Engineer: Here are the two chains. The target is the biotin carboxyl carrier protein of a bacterial acetyl-CoA carboxylase, possibly just one domain of it, and the binder is a nanobody.
Target sequence: MGQTAAGAAPPDTTGVSAPGGPAPMQQAAGTNGGFDVLAPMVGTFYAAPSPGAPPFVAVGQRVAEGDVLCILEAMKLMNEVASEVSGVIRAVLVTDGSAVEYGQPLFVIDLNSA
Starting nanobody: DVQLQESGGGLVQAGGSLRLSCAASGSTSRFIYMGWWRQAPGKEREFVARIFEGEDTGLADSVKGRFTISIDSAENTLALQMNRLKPEDTAVYYCFANDGGPYWGQGTQVTVSS

Predicted complex (target, then binder):
Amino acid sequence: MGQTAAGAAPPDTTGVSAPGGPAPMQQAAGTNGGFDVLAPMVGTFYAAPSPGAPPFVAVGQRVAEGDVLCILEAMKLMNEVASEVSGVIRAVLVTDGSAVEYGQPLFVIDLNSA
Amino acid sequence: DVQLQESGGGLVQAGGSLRLSCAASGSTSRFIYMGWWRQAPGKEREFVARIFEGEDTGLADSVKGRFTISIDSAENTLALQMNRLKPEDTAVYYCFANDGGPYWGQGTQVTVSS
């Protein structure tokens, strides 16, 4: 019991907490090693920490477990989405500034290159 | 301008089979990412299956061995073959596709009676 599913306000993401919101739905990597990162909440997708800053990640970039991939903004609160795996970003499936649904795929990470 | 339309849903007894189809209109581009999500009443939308880059197939653990995802490139349609259906598979099933941006279908109801 007891992921943070109670309908409370989005978690505080001051950068010091573990991923505090509902975890993305975990799945095994696909048959060719792609691991999908799914949106843990409804919100607005931001690829960078601020306007004009470089994106957190780009296709081809290696990431480690715990690396921030994007921000989802809901109700003026910023929620960091961090990778739960190590690998190489193979796709970014959302445009900066776009709305996302809960469970919508955001990234594909290639685990074969970890 | 891209529209996704699901079909093939309906009522079936436990242990039965259904085949869902998703047709894309308004674009002839090959989508990099296509898949199926589902949402049961009172629950969050959850991942079911996807094909990435035309060959990387991923399935949720709850459907592995029972569901098969495929693309008919001649008709530009995505299919989900659902075998050995269980009451917990009851949900609205949504088609998802991504090529430069996400597209969702309107959903098709699948009801599995015991």
How does the starting design sit?

Analyst: Residues are numbered straight along each chain, not by an antibody scheme. In the modelled complex, the nanobody's Tyr33 (CDR1) packs on the target's Asp36, Leu93, Pro105 and Val108 and hydrogen-bonds to Asp36. Its CDR2 does much of the polar work: Arg50 forms a salt bridge with target Asp36, Glu53 pairs with target Arg90, and Asp56 and Thr57 hold the target loop around Thr31. Phe52 lies on target Arg90, Ala91 and Val108. From CDR3, Phe96 meets target Pro105 and Asn98 meets Leu93.

Engineer: How firm is all this?

Analyst: Structures and outcomes alike are computed; no experiment has checked any of them.

Engineer: The first mutant combines Y33N, R50N and D56L. Would these swaps hurt how this binder sticks to the target? Arg50 also hydrogen-bonds to the backbone of target Gly34, and Asp56 to the backbone of Thr31, Asn32 and Gly34.

Analyst: Yes, they're predicted to hurt badly, so the starting design stays the reference. The model finds no reliable placement for the trio. A likely reason is lost chemistry: an aromatic ring and two charges go at once. Which swap matters most can't be told.

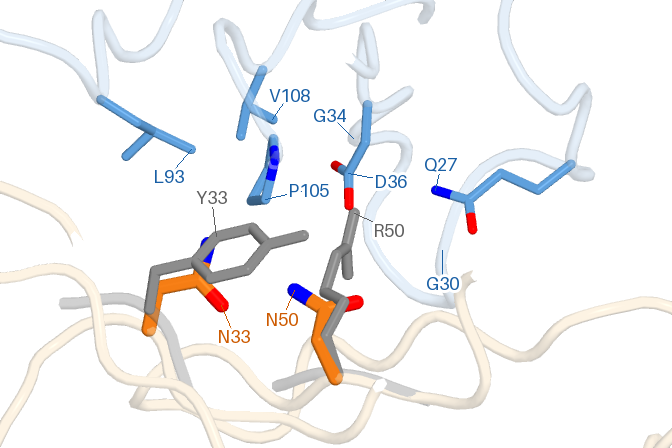
Y33N and R50N, laid onto the earlier design's pose, with target residues including Asp36, Leu93, Pro105 and Val108. These views use one predicted model apiece and draw its polar contacts as dashes; the description keeps to bonds found in a majority of the models.

Engineer: Next, R50G with P102A. Arg50 has the contacts you described, and Pro102 in CDR3 only grazes target Leu93 and Gln104. Does this pair improve binding to the target?

Analyst: No, predicted binding is far worse, and the reference stands. Again no dependable pose emerges. Glycine has no side chain to answer the negative charge of target Asp36, which probably matters, but the two swaps came together.

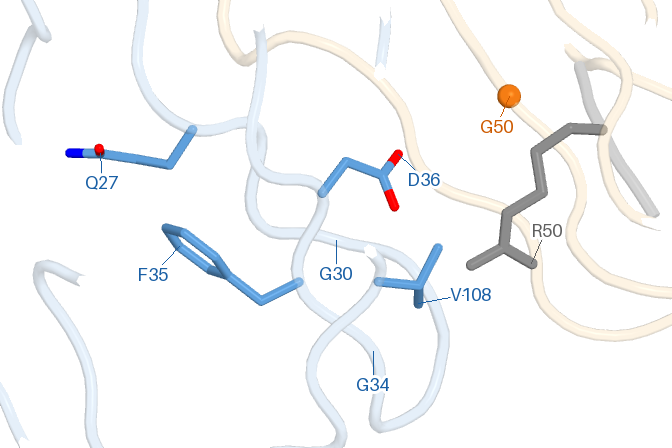
R50G, with target residues including Gly34, Phe35 and Asp36.

Engineer: Now D56T alone. Asp56 packs on target Gly30 and Asn32, besides its hydrogen bonds to that loop's backbone. Does the swap cost us anything in binding to the target?

Analyst: Yes, some binding is lost in the prediction, and the reference is unchanged. Thr56 merely grazes target Thr31 and Asn32. Arg50 and Glu55 each lose a hydrogen bond nearby, while Arg45 gains a salt bridge with target Glu101 and Pro102 packs on Gln104. Threonine is smaller and uncharged, so it probably can't replace aspartate's grip on the loop.

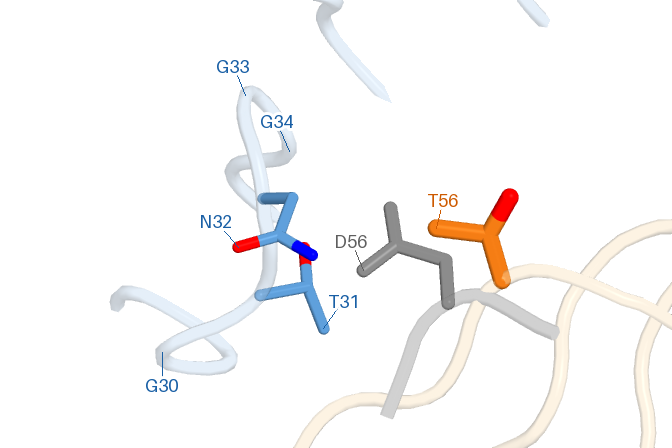
D56T, with target residues Gly30, Thr31, Asn32, Gly33 and Gly34.

Engineer: G101D is a single swap in CDR3, where Gly101 has no steady contact with the target. Describe how this mutant binds compared with the reference.

Analyst: It is predicted to bind more tightly, and it becomes the new reference. Asp101 now hydrogen-bonds to target Thr95. The likely gain is a polar side chain where there was none, within reach of a polar partner.

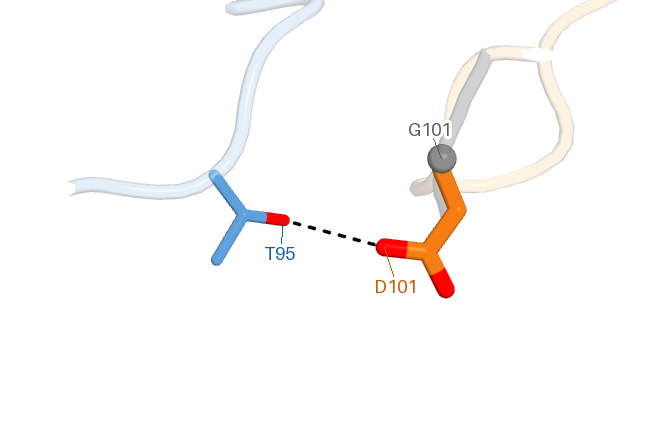
G101D, with target residue Thr95.

Engineer: From there, F52L, D56G and D101Y together. Phe52 covers target Arg90, Ala91 and Val108, Asp56 holds the Thr31 loop, and Asp101 bonds to Thr95. Would you expect this to loosen the binder's hold on the target?

Analyst: Yes, the modelled hold loosens greatly, and the G101D design remains the reference. The pose shifts. Leu52 keeps only target Val108, Gly56 just skims Thr31 and Asn32, and Tyr101 sits near Thr95 and Ser98 without the hydrogen bond. Glu53 also gives up its salt bridge with target Arg90. Smaller side chains at 52 and 56 plausibly leave less to hold with, though the blame can't be divided.

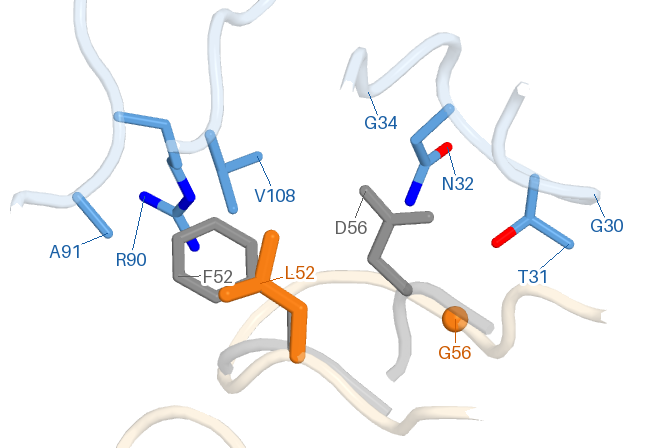
F52L and D56G, with target residues including Thr31, Asn32, Arg90, Ala91 and Val108.

Engineer: I32Y, F52R and F96L come next. Ile32 grazes target Ala91 and Leu93, Phe52 is as before, and Phe96 packs on Pro105. If they were adopted, would they be worth keeping for binding?

Analyst: No, binding is expected to decline steeply, so the reference holds. The model offers no trustworthy pose. F52R would set a positive charge near target Arg90, a likely source of repulsion, but the other two swaps could contribute.

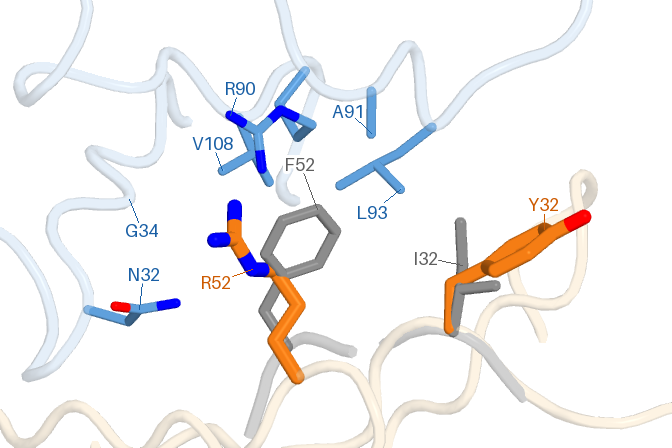
I32Y and F52R, laid onto the earlier design's pose, with target residues including Arg90, Ala91, Leu93 and Val108.

Engineer: D56T returns, now with P102L. Asp56 still grips the Thr31 loop, and Pro102 still grazes Leu93 and Gln104. Would the pair hurt how this binder sticks to the target?

Analyst: Yes, severely, by the prediction, and the reference stays put. No pose can be relied on. D56T alone was predicted to cost less, so P102L may add harm, but that earlier test used a different reference.

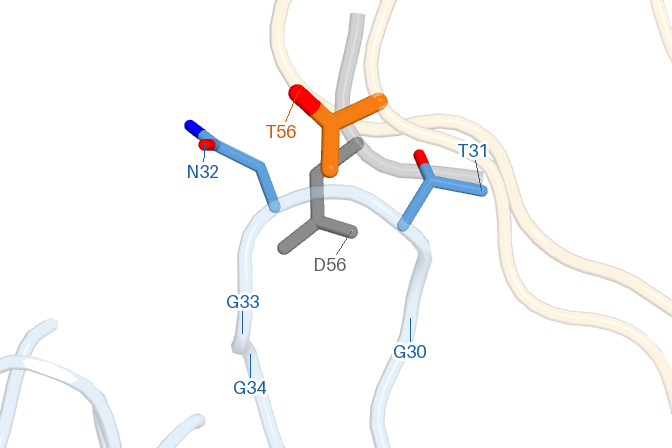
D56T, laid onto the earlier design's pose, with target residues Gly30, Thr31, Asn32, Gly33 and Gly34.

Engineer: T57N, on its own. Thr57 bonds to target Thr31 through both its backbone and its side chain. Does the swap improve binding to the target?

Analyst: No, it makes predicted binding worse, and the reference is kept. Asn57 retains the backbone bonds but not the side-chain one. Glu55 loses its backbone bond to Thr31 too, while Phe47 picks up packing on target Ala28. One possible reason is that asparagine's polar group is left without a partner.

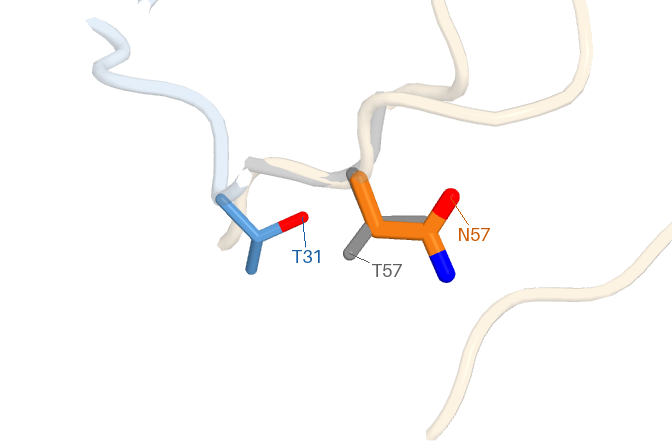
T57N, with target residue Thr31.

Engineer: Same position, T57I, starting from the same threonine contacts. Does it cost us anything in binding to the target?

Analyst: No real cost; modelled binding holds about level, and the reference doesn't change. Ile57 also keeps the backbone bonds and drops the side-chain one, so that bond alone can't explain the T57N result. Glu53 adds packing on target Arg90. A greasy side chain appears tolerable here.

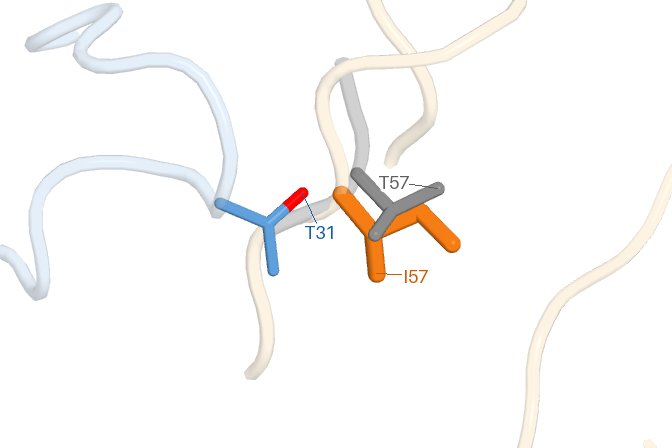
T57I, with target residue Thr31.

Engineer: D56N, T57S and G100E form the next mutant. Asp56 and Thr57 both hold the Thr31 loop, and Gly100 grazes target Thr95. Describe how it binds compared with the reference.

Analyst: It is predicted to bind far more weakly, and the reference remains. Asn56 only skims target Asn32, Ser57 skims Thr31 and Asn32, and Glu100 still just grazes Thr95. Hydrogen bonds from Arg50, Glu55 and Asp101 vanish as well; new packing of Phe47 on target Ala29 doesn't make up for them. Asparagine is close to aspartate in size, so the missing charge may matter, but three swaps share the result.

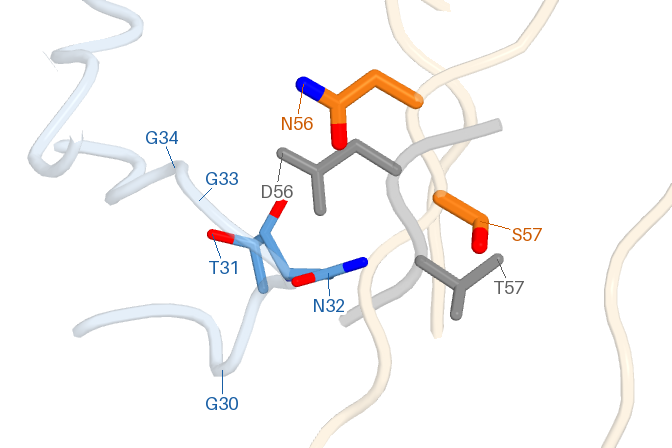
D56N and T57S, with target residues Gly30, Thr31, Asn32, Gly33 and Gly34.

Engineer: Y33N, R50A and F96Y. Tyr33 and Arg50 both engage target Asp36, and Phe96 packs on Pro105. Would you expect this to loosen the binder's hold on the target?

Analyst: Yes, drastically in the model, and the reference stands. There is no convincing pose. Alanine can't supply arginine's charge opposite target Asp36, a probable factor, though no swap is isolated.

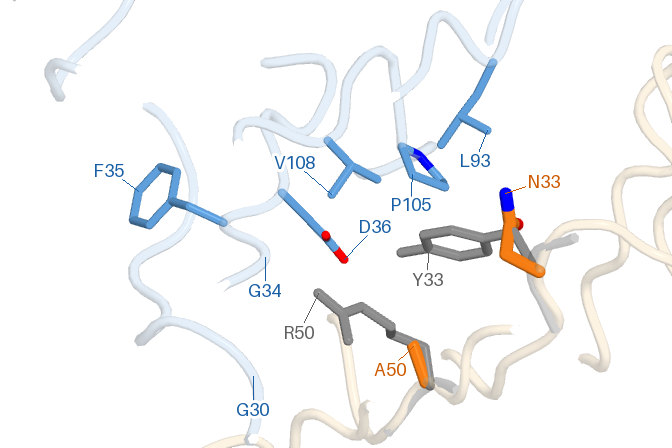
Y33N and R50A, with target residues including Gly34, Asp36, Leu93, Pro105 and Val108, laid onto the earlier design's pose.

Engineer: G58A is a small change at the end of CDR2, where Gly58 brushes target Gly30. If adopted, would it be worth keeping for binding?

Analyst: Not especially; predicted binding barely changes, and the reference is retained. Ala58 brushes Gly30 just as glycine does. One extra methyl group seems to fit without consequence.

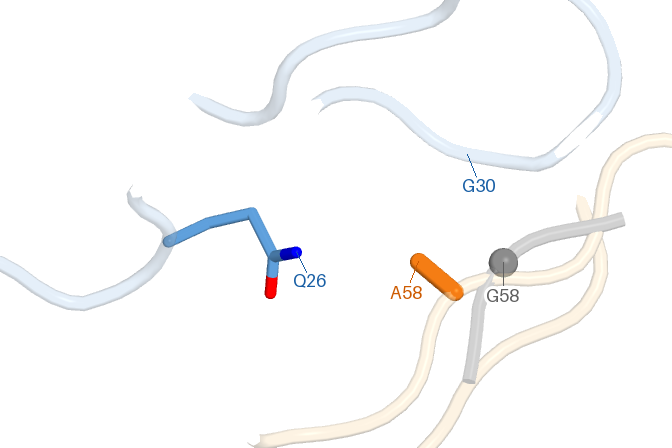
G58A, with target residues Gln26 and Gly30.

Engineer: T57I comes back, this time with P102A. Thr57 holds target Thr31, and Pro102 grazes Leu93 and Gln104. Would this pair hurt how the binder sticks to the target?

Analyst: No, it should help, according to the prediction, and this mutant becomes the new reference. Yet the contacts hardly explain it: Ile57 keeps its backbone bonds to Thr31, and Ala102 grazes the same two target residues as proline did. T57I alone looked neutral, but P102A hasn't been tested alone, so the credit stays with the pair.

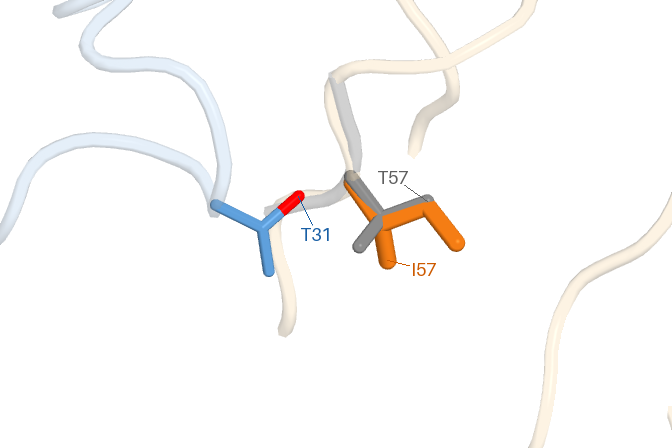
T57I, with target residue Thr31.

Engineer: On that background, I32L, F52L and F96W. Ile32 grazes target Ala91 and Leu93, Phe52 covers Arg90, Ala91 and Val108, and Phe96 now packs on Gln104 and Pro105. Does this improve binding to the target?

Analyst: No, it is predicted to be much worse, and the reference carries on. Leu32 and Trp96 keep their predecessors' contacts, but Leu52 loses target Ala91. The pose shifts, and hydrogen bonds from Glu55 to Thr31 and Asp101 to Thr95 disappear. Leucine's lack of a flat ring at 52 may contribute, but the swaps can't be separated.

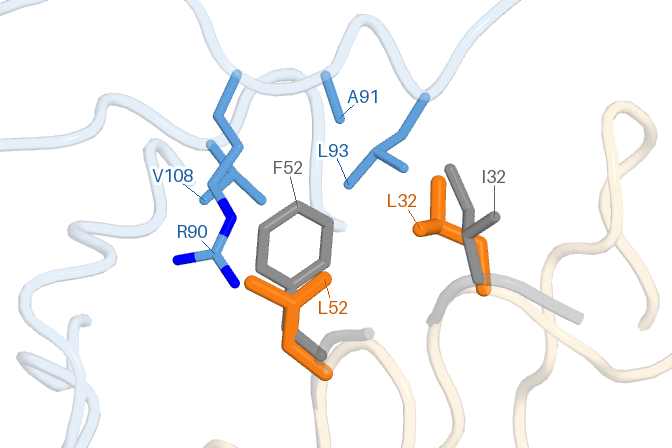
I32L and F52L, with target residues Arg90, Ala91, Leu93 and Val108.

Engineer: E55V, alone. Glu55 uses its backbone to bond to target Thr31. Does the swap cost us anything in binding to the target?

Analyst: No cost; binding is expected to hold, with the reference unchanged. Val55 makes the same backbone bond, which fits a position where the side chain counts for little.

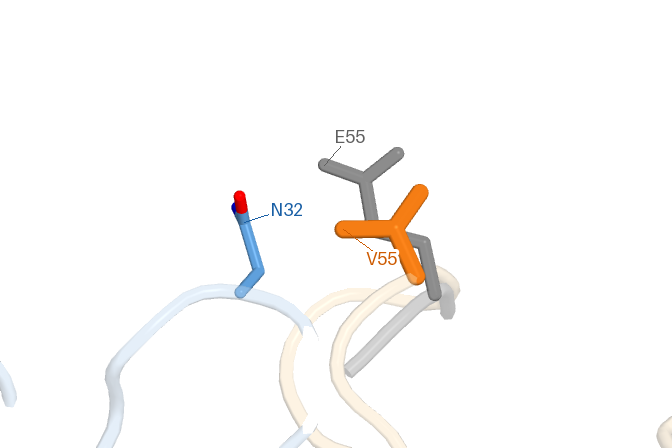
E55V, with target residue Asn32.

Engineer: E55V again, joined by S29T and D99N. Neither Ser29 nor Asp99 has a steady target contact. Describe how this mutant binds compared with the reference.

Analyst: It is predicted to bind about as the reference does, so nothing is carried forward. Val55 keeps its backbone bond and packs on target Asn32, and Glu53 adds packing on Arg90. Thr29 and Asn99 still have no steady contact, consistent with a muted effect.

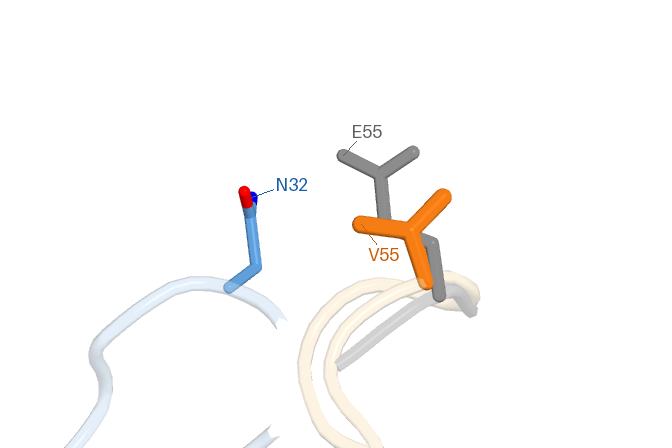
E55V, with target residue Asn32.

Engineer: Y33F and D101Y. Tyr33 packs on four target residues and bonds to Asp36, and Asp101 bonds to Thr95. Would you expect the pair to loosen the binder's hold on the target?

Analyst: Yes, very much so in the prediction, and the reference stays. No pose is reliable. Phenylalanine keeps the ring but lacks the hydroxyl, so losing polar contact with target Asp36 may matter; D101Y could be equally to blame.

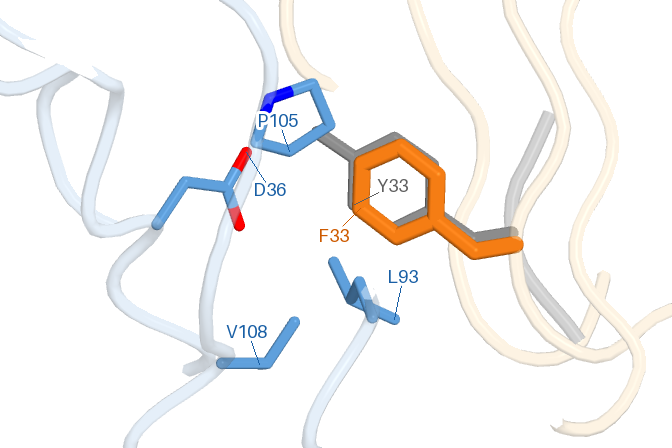
Y33F, with target residues Asp36, Leu93, Pro105 and Val108.

Engineer: E53M with D56N. Glu53 pairs with target Arg90, and Asp56 holds the Thr31 loop. If adopted, would they be worth keeping for binding?

Analyst: No, modelled binding falls sharply, and the reference survives. Met53 only grazes Arg90, Asn56 only grazes Asn32, and the pose shifts. Arg50, Glu55 and Ile57 each lose a hydrogen bond, despite new packing by Ile32 on Leu93 and Phe47 on Ala28. Two negative charges are gone, one of them opposite a positive target residue, which is a likely but undivided cause.

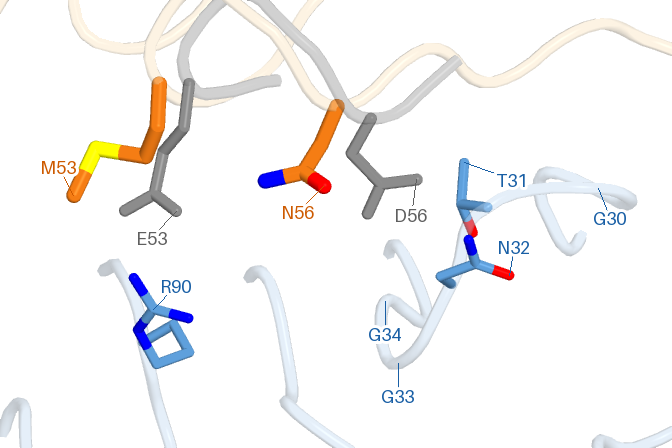
E53M and D56N, with target residues including Thr31, Asn32, Gly34 and Arg90.

Engineer: R30P, G58A and N98S. Arg30 has no steady target contact, Gly58 brushes Gly30, and Asn98 packs on Leu93 and bonds to its backbone. Would these hurt how the binder sticks to the target?

Analyst: No, they should help, by the prediction, and this mutant becomes the reference. Ser98 keeps both of asparagine's contacts, Pro30 still has none that is steady, and Ala58 still brushes Gly30. Ile32 now packs on target Leu93. G58A alone looked neutral on an earlier reference, but the gain can't be assigned to any one swap.

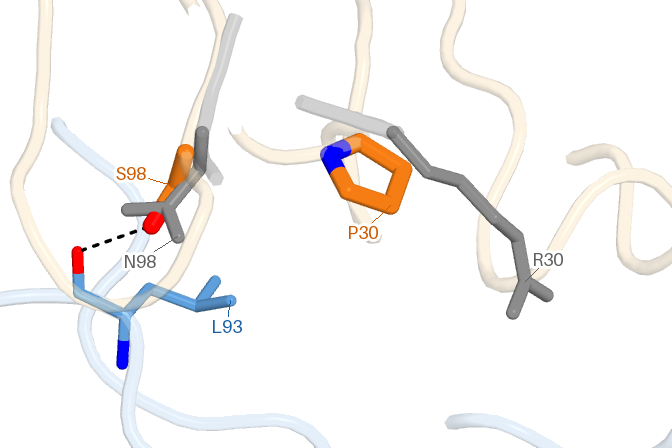
R30P and N98S, with target residue Leu93.

Engineer: So where does that leave us?

Analyst: That last mutant is the best overall, and is predicted to bind far better than the start. It carries R30P, T57I, G58A, N98S, G101D and P102A.
Final nanobody: DVQLQESGGGLVQAGGSLRLSCAASGSTSPFIYMGWWRQAPGKEREFVARIFEGEDIALADSVKGRFTISIDSAENTLALQMNRLKPEDTAVYYCFASDGDAYWGQGTQVTVSS

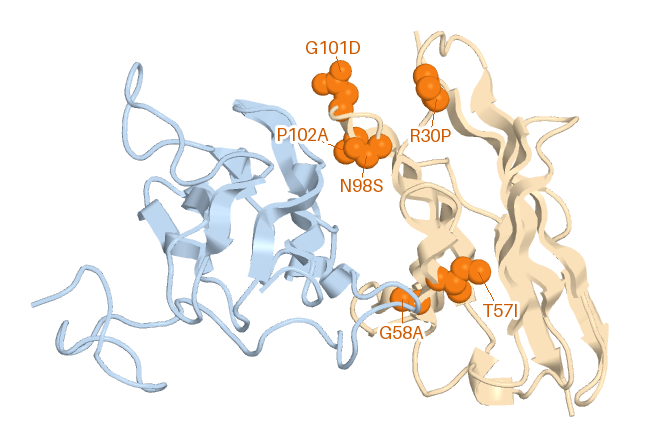
The whole final complex, target pale blue and binder pale orange, with side chains that differ from the start as orange spheres.

Engineer: What does this target want from a binder?

Analyst: The predictions favor matching its charges first. Opposite target Asp36, keep a positive Arg50 and a Tyr33 that offers both ring and hydroxyl. Opposite target Arg90, keep a negative Glu53. Every mutant that changed one of these was predicted to be far worse, but always with other swaps alongside.

For the target loop around Thr31, keep Asp56. Threonine alone costs binding there, and asparagine, glycine and leucine appear only in poor combinations. Position 57 accepts isoleucine, while asparagine looks worse.

Over target Arg90, Ala91 and Val108, the predictions favor a broad aromatic, Phe52; leucine and arginine both appear in failing groups. Phe96, against Pro105, is also best left alone, though its replacements were never tested singly.

Near target Thr95, an aspartate at 101 is the clearest single gain. At 98, a small polar serine keeps the contact with Leu93. Position 55 tolerates valine, 58 tolerates alanine, and 102 accepts alanine alongside Ile57, while leucine there is doubtful.

Above all, avoid stripping charge or aromatic surface from the center of the interface. The predicted gains came at its edges, with the central contacts left in place.